Nanobody mutations at the surface of a HIT domain-containing protein

The nanobody covers a surface of helices and loops on its target, a eukaryotic HIT domain-containing protein. This surface mixes nonpolar side chains, charged groups and exposed backbone. All structures and binding effects described here are computed, and none has been measured.

Target sequence: MSRNSGAQLPPATASGDRLAVIASHLSHSRLGSPAHMAGEKEAALAAEPVDGPTIFDKIIRKEIPSQVVYEDQKVLAFRDISPQAPIHIIIIPKVKDGLSRLSKAEERHIEILGSLLYAAKVVAKQEGLGDGFRIVINDGLKGCQSVYHLHVHLLGGRQMNWPPG

Starting nanobody: EVQVVESGGGLVQPGGSLRLSCAASGFTLSFGGYMIGWYRQAPGNQHERVAIILGEIATDYPDSVKGRFTISRDNAKNTGYLQMNSLKSEDTAVYYCAAENLNNVDVEYWGQGTQVTVSS

Co-folded model of the target and the binder:
Amino acid sequence: MSRNSGAQLPPATASGDRLAVIASHLSHSRLGSPAHMAGEKEAALAAEPVDGPTIFDKIIRKEIPSQVVYEDQKVLAFRDISPQAPIHIIIIPKVKDGLSRLSKAEERHIEILGSLLYAAKVVAKQEGLGDGFRIVINDGLKGCQSVYHLHVHLLGGRQMNWPPG
Amino acid sequence: EVQVVESGGGLVQPGGSLRLSCAASGFTLSFGGYMIGWYRQAPGNQHERVAIILGEIATDYPDSVKGRFTISRDNAKNTGYLQMNSLKSEDTAVYYCAAENLNNVDVEYWGQGTQVTVSS
């Protein structure tokens, strides 16, 4: 029945959050205003890499609520509270081991990096993303990293845009 | 150094509303890198978290205030807010604002508190 289901509103744009996220991605190339650029830089600079506990450590310690979707001895995956896609899951190593950001990884970290990517594949299957998904690792200021505990974003449940940023 | 100051407390009748403010200062870069939490303490009780906000919209509330309290923030004004509606006598407490750096948790910056009294 062609007239039936396709008329549903797109859930990912039901709030103003998607427009704010899209504007954020576009703003670094379109914004000339010093105040707007300073606001984006301030958020990124306030998230400087510190080799200490982060909000993700509170989630691992169960000190704040989270919707865990996958966990093994080394990896934890949970739903992002402010999703940027119908499926938005954060996948982290449970032990930081100096992995505040991807660019701090050493050869000894190859196994945990592989485990994170493998967990993304497992979770993507559990979430029904057989038609495709995207993973993102933000690194540092220009990568818009806001929490300095290495994490993989798993995004899906809609058509992903190209280019990504 | 980071400092937070609460305001907006007072005396209100049951069913009334108050809006608390948490003015933050002293951070080097951006208020947006901080989680804001509201806590309350009645005499003889331990602190109870009544709201947290992570980033701009990620919020959480205990059942005791869910649906009645709303946390929000205006990062341009370096200020967090707690809108408290349908107040009950059980909400009487000193309310505290706390800020934590998302990348250096367990270092909390607490205000001095503001009294909220709900009585007839």

Residues are numbered sequentially along each chain, without an antibody numbering scheme. Each design is made from, and compared with, the working design, meaning the best one so far.

Design 1. What happens with L29H in CDR1 and A58D in CDR2?

Prediction: The pair scores far below the starting design. Binder L29 rests against target A46 and E48, while binder A58 only grazes target I81 and S82. Both mutations put more polar groups beside partly nonpolar surface, which may be costly, but the variant cannot be placed reliably and the two effects cannot be separated. Neither mutation is kept.

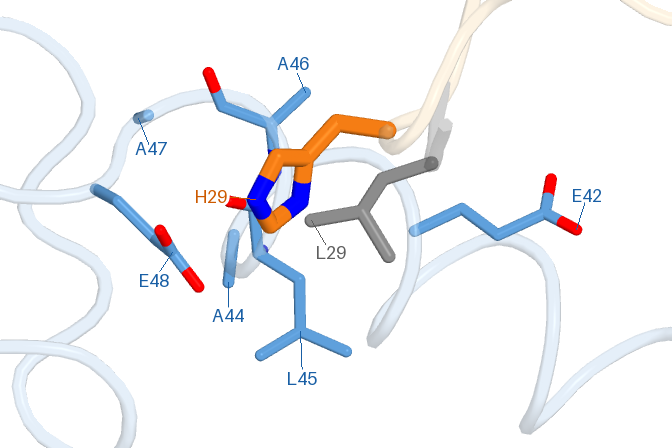
L29H is overlaid on the earlier pose, with the old side chain gray, the new one orange, and target E42 and A44 through E48 blue. The close-ups each come from a single predicted structure, whose polar contacts are dashed; a bond that most other predictions lack is treated as absent in the text.

Design 2. How do E100Y and N101S, both in CDR3, fare?

Prediction: They are predicted to be strongly deleterious. Binder E100 forms a salt bridge with target K58, whereas binder N101 has no consistent partner. The variant's binding mode is uncertain, but tyrosine lacks the negative charge that bridge needs, a plausible cause of the decline. The starting design remains the working design.

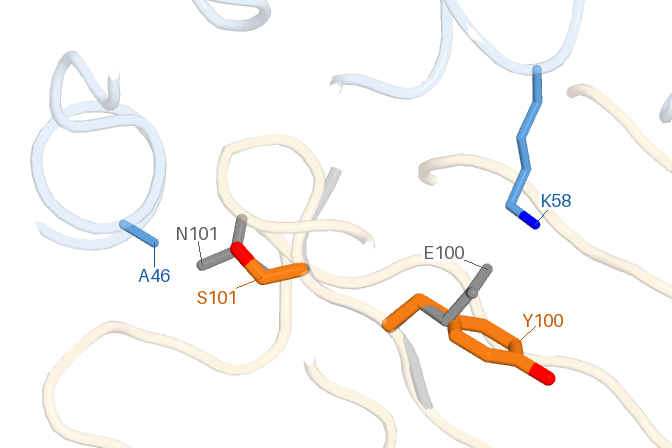
E100Y and N101S are overlaid on the earlier pose with target A46 and K58.

Design 3. What does A58F do in CDR2?

Prediction: This design ranks far worse and is set aside. A methyl group that lightly brushes target I81 and S82 becomes a bulky aromatic side chain. The ring may be hard to accommodate as this particular nanobody sits, although there is no dependable model of the variant complex to confirm it.

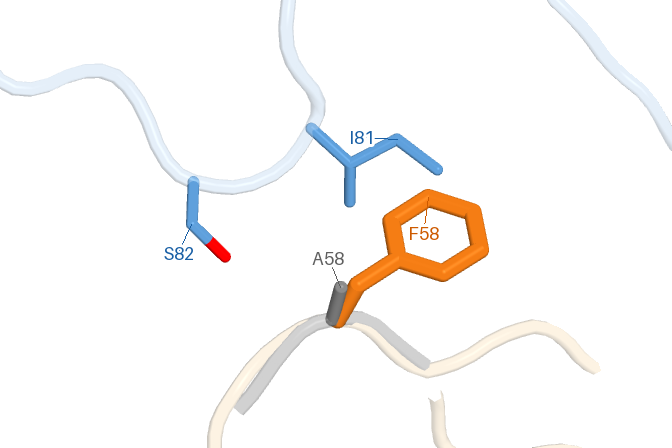
A58F is overlaid on the earlier pose with target I81 and S82.

Design 4. What about the neighbouring mutation I57Q?

Prediction: It is predicted to weaken binding. Binder I57 lies against target S82. Glutamine is more polar and flexible and may fit less snugly, though where this variant settles is unclear. I57 stays.

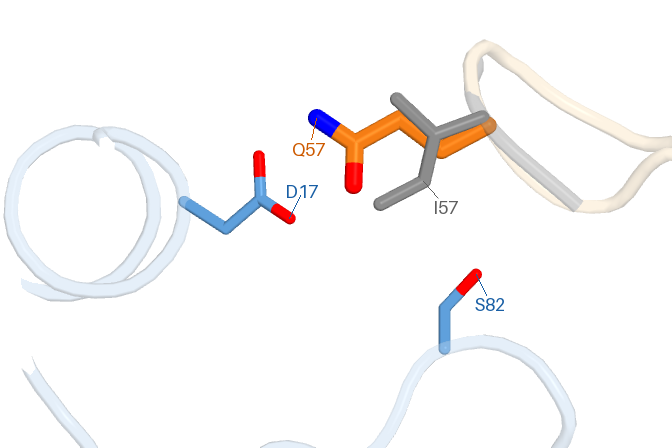
I57Q is overlaid on the earlier pose with target D17 and S82.

Design 5. What is the effect of G32R in CDR1?

Prediction: The mutation is predicted to be beneficial. Neither glycine nor arginine holds a consistent target contact in this comparison, so direct contacts do not explain the gain. The nanobody shifts on the target, perhaps because replacing glycine restricts the loop's shape. G32R joins the working design.

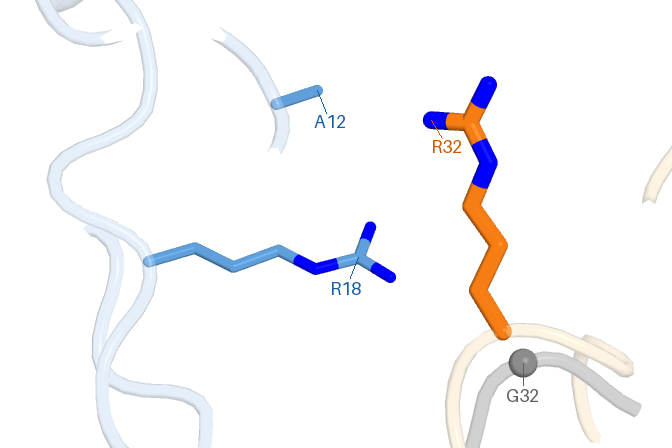
G32R is shown with target A12 and R18.

Design 6. How does D106E in CDR3 compare?

Prediction: It scores below the working design. Binder D106 forms salt bridges with target K58 and R61, despite the nearby negative charge of target E63. Glutamate makes neither bridge and leans on target P53 instead. As the nanobody shifts, its A58 meets target I81 and its I57 leaves target S82. Since the charge is unchanged, side-chain length appears to matter, and D106 stays.

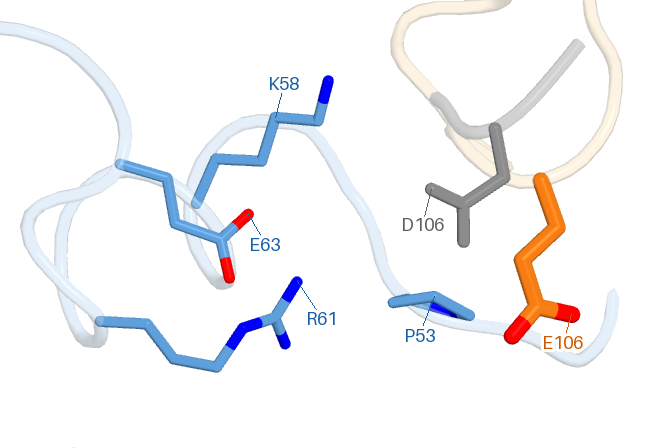
D106E is shown with target P53, K58, R61 and E63.

Design 7. What follows from N101G and D106T in CDR3?

Prediction: The combination ranks worse and is dropped. Binder position 101 has no stable contact before or after. T106 meets target P53 in a different binding arrangement, without the salt bridges to target K58 and R61. Their loss is a likely cost, though glycine may also loosen the loop.

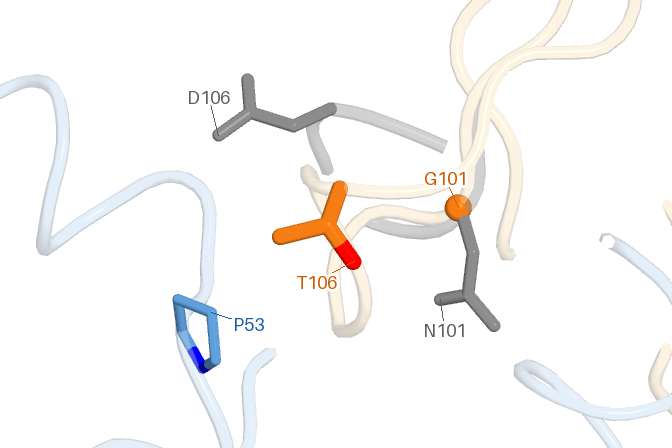
D106T and N101G are shown with target P53, with the old binder overlaid on the new pose.

Design 8. How do S30N in CDR1 and N103F in CDR3 affect the ranking?

Prediction: This design scores far below the working design. Binder S30 only skims target E42 and A46, but binder N103 hydrogen bonds to the backbone of target S146 and Y148 and nestles against V147 and Y148. A phenyl ring cannot make those bonds. That makes N103F the likelier cause, although it is not tested alone and the variant has no trustworthy placement. Both mutations are discarded.

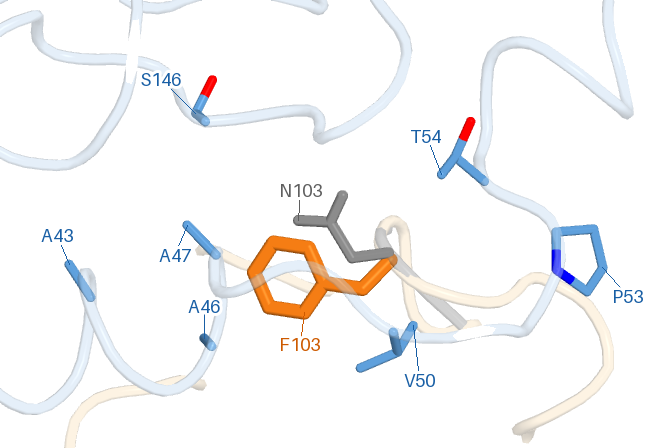
N103F is overlaid on the earlier pose with target residues including V50, P53, T54 and S146.

Design 9. What happens when A58F in CDR2 is paired with L102I in CDR3?

Prediction: Together they are predicted to strengthen binding, and both enter the working design. Binder A58 has no regular partner beforehand, while F58, in a shifted pose, lies against target P65 and I81, nonpolar residues well suited to an aromatic ring. Binder I102 keeps leucine's packing and backbone hydrogen bond with target I55.

A58F alone ranks far worse in design 3, so its effect seems to depend on context. G32R, L102I or both may allow a pose that accommodates the ring. This comparison cannot divide the credit between the two new mutations.

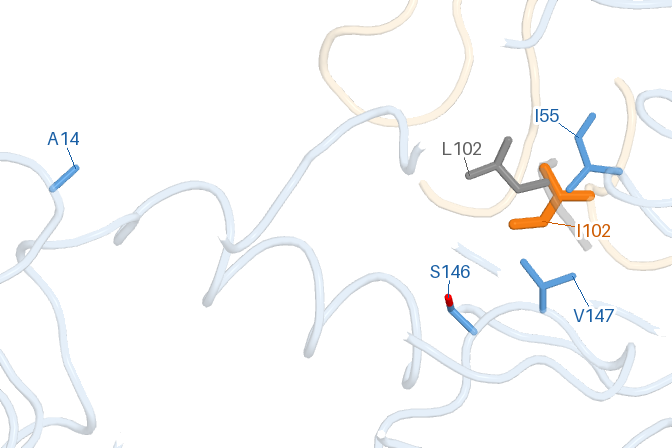
L102I is shown with target A14, I55, S146 and V147.

Design 10. What does F58N do in CDR2?

Prediction: It is predicted to weaken binding greatly. Asparagine trades the ring's contacts with target P65 and I81 for a hydrogen bond to target S82. The pose shifts, binder L54 loses target I55 and I81, and binder D106 loses its bridge to target K58. In this background, nonpolar bulk at position 58 appears to support the wider interface, and F58 stays.

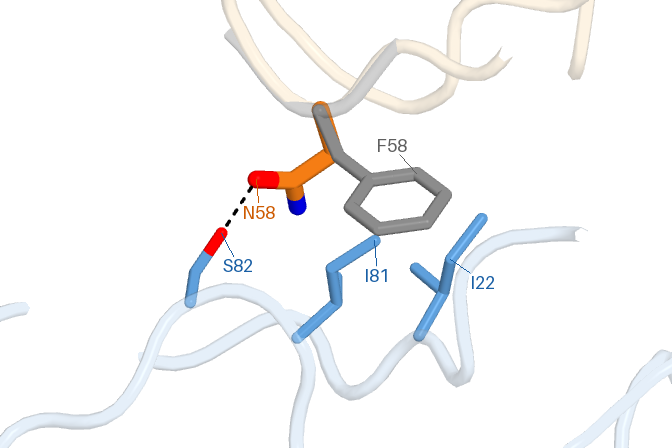
F58N is shown with target I22, I81 and S82, with the old binder overlaid on the new pose.

Design 11. How does V105Q in CDR3 fare?

Prediction: The design ranks far worse. Binder V105 sits against target P53, T54, I55 and K58, and its backbone hydrogen bonds to that of P53. A longer, polar glutamine probably suits this close fit poorly, though the variant's own contacts are unresolved. V105 is retained.

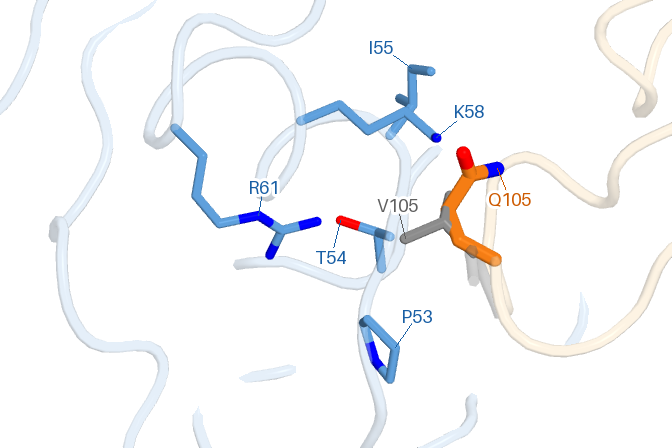
V105Q is shown with target P53, T54, I55, K58 and R61.

Design 12. What is the effect of G33A in CDR1 with I57P in CDR2?

Prediction: The pair is predicted to be highly deleterious and is not kept. Binder A33 makes fuller contact with target A46 than glycine does, while binder P57 gives up isoleucine's faint contact with target I81 and S82. The nanobody shifts, and its framework R49 loses a hydrogen bond to the backbone of target E63. Proline may distort CDR2, but a cost from G33A cannot be excluded.

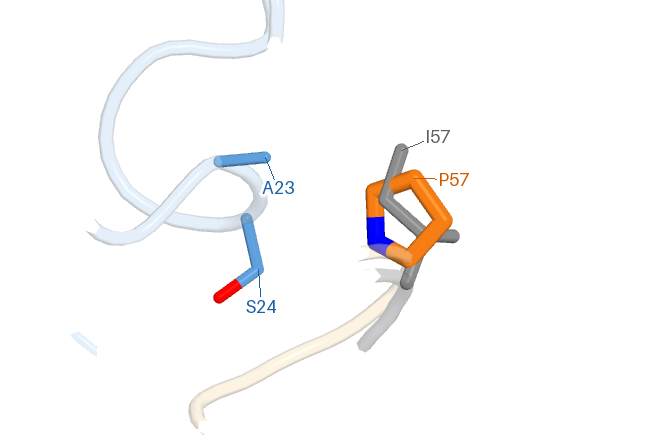
I57P is shown with target A23 and S24, with the old binder overlaid on the new pose.

Design 13. What about F58V in CDR2 together with E100L in CDR3?

Prediction: They score far below the working design, which stays as it is. Valine has less reach than the ring that covers target P65 and I81, and leucine cannot replace the salt bridge to target K58. Either change could account for the result, and the modelled complex is too uncertain to tell.

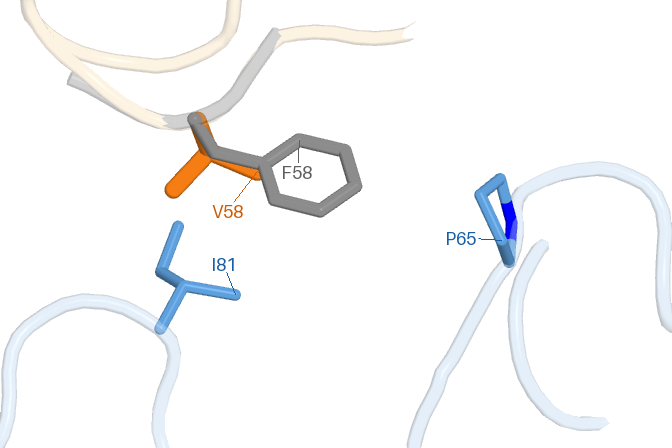
F58V is overlaid on the earlier pose with target P65 and I81.

Design 14. How does V105Y in CDR3 compare?

Prediction: It is predicted to weaken binding sharply, so valine remains. Tyrosine is much larger than the valine fitted against target P53, T54, I55 and K58, and no convincing binding arrangement emerges. Taken with V105Q, this suggests that the site favors a compact nonpolar side chain.

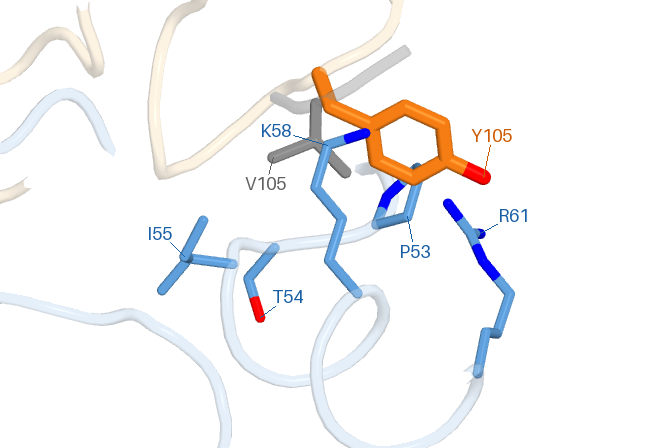
V105Y is overlaid on the earlier pose with target P53, T54, I55, K58 and R61.

Design 15. What follows from I102L and N104R in CDR3?

Prediction: This design ranks far worse, and neither mutation is kept. Binder L102 preserves the packing and backbone bond with target I55 and adds contact with target L19. Binder R104 reaches target V50, where N104 only brushes target P53. However, the pose shifts and binder D106 moves against P53, escaping target E63 but losing its bridges to target K58 and R61. The added positive charge may disturb that pairing, though the mutations are not separated.

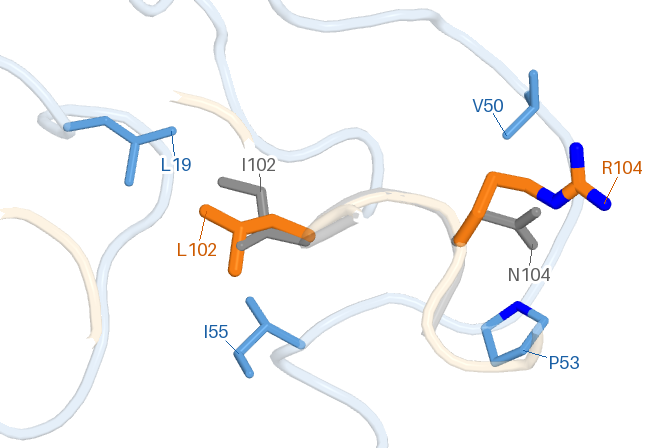
I102L and N104R are shown with target L19, V50, P53 and I55, with the old binder overlaid on the new pose.

The best design overall is design 9, carrying G32R, A58F and L102I. It ranks far better than the start, and its interface is predicted with moderate confidence.

Final nanobody: EVQVVESGGGLVQPGGSLRLSCAASGFTLSFRGYMIGWYRQAPGNQHERVAIILGEIFTDYPDSVKGRFTISRDNAKNTGYLQMNSLKSEDTAVYYCAAENINNVDVEYWGQGTQVTVSS

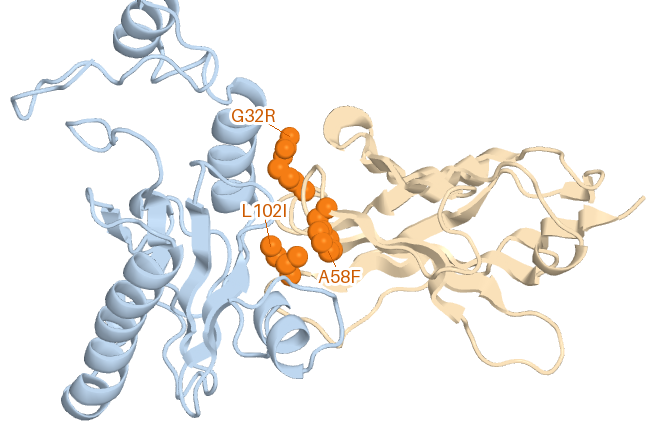
The final complex shows the target in pale blue and the binder in pale orange, with side chains that differ from the start as orange spheres.

Against this target, the predictions favor a CDR3 that combines backbone hydrogen bonds with close nonpolar packing. Binder I102 and V105 supply both, at target I55 and P53, while the polar N103 bonds to the backbone of target S146 and Y148. Acidic side chains complete the fit, with binder E100 facing target K58 and the short D106 bridging target K58 and R61.

Around this core, the models favor nonpolar binder residues: L29 near target A46, M35 and L54 at target I55, and F58 across target P65 and I81. The ring is favored only in the background containing binder I102 and R32, the latter touching target E42 in the final model. The predictions argue against glutamine or tyrosine at binder position 105, lengthening or neutralizing D106, glutamine at 57, and shrinking F58 once it is seated. Paired mutations also caution, less directly, against proline at 57, arginine at 104, and removing the charge of E100 or the amide of N103.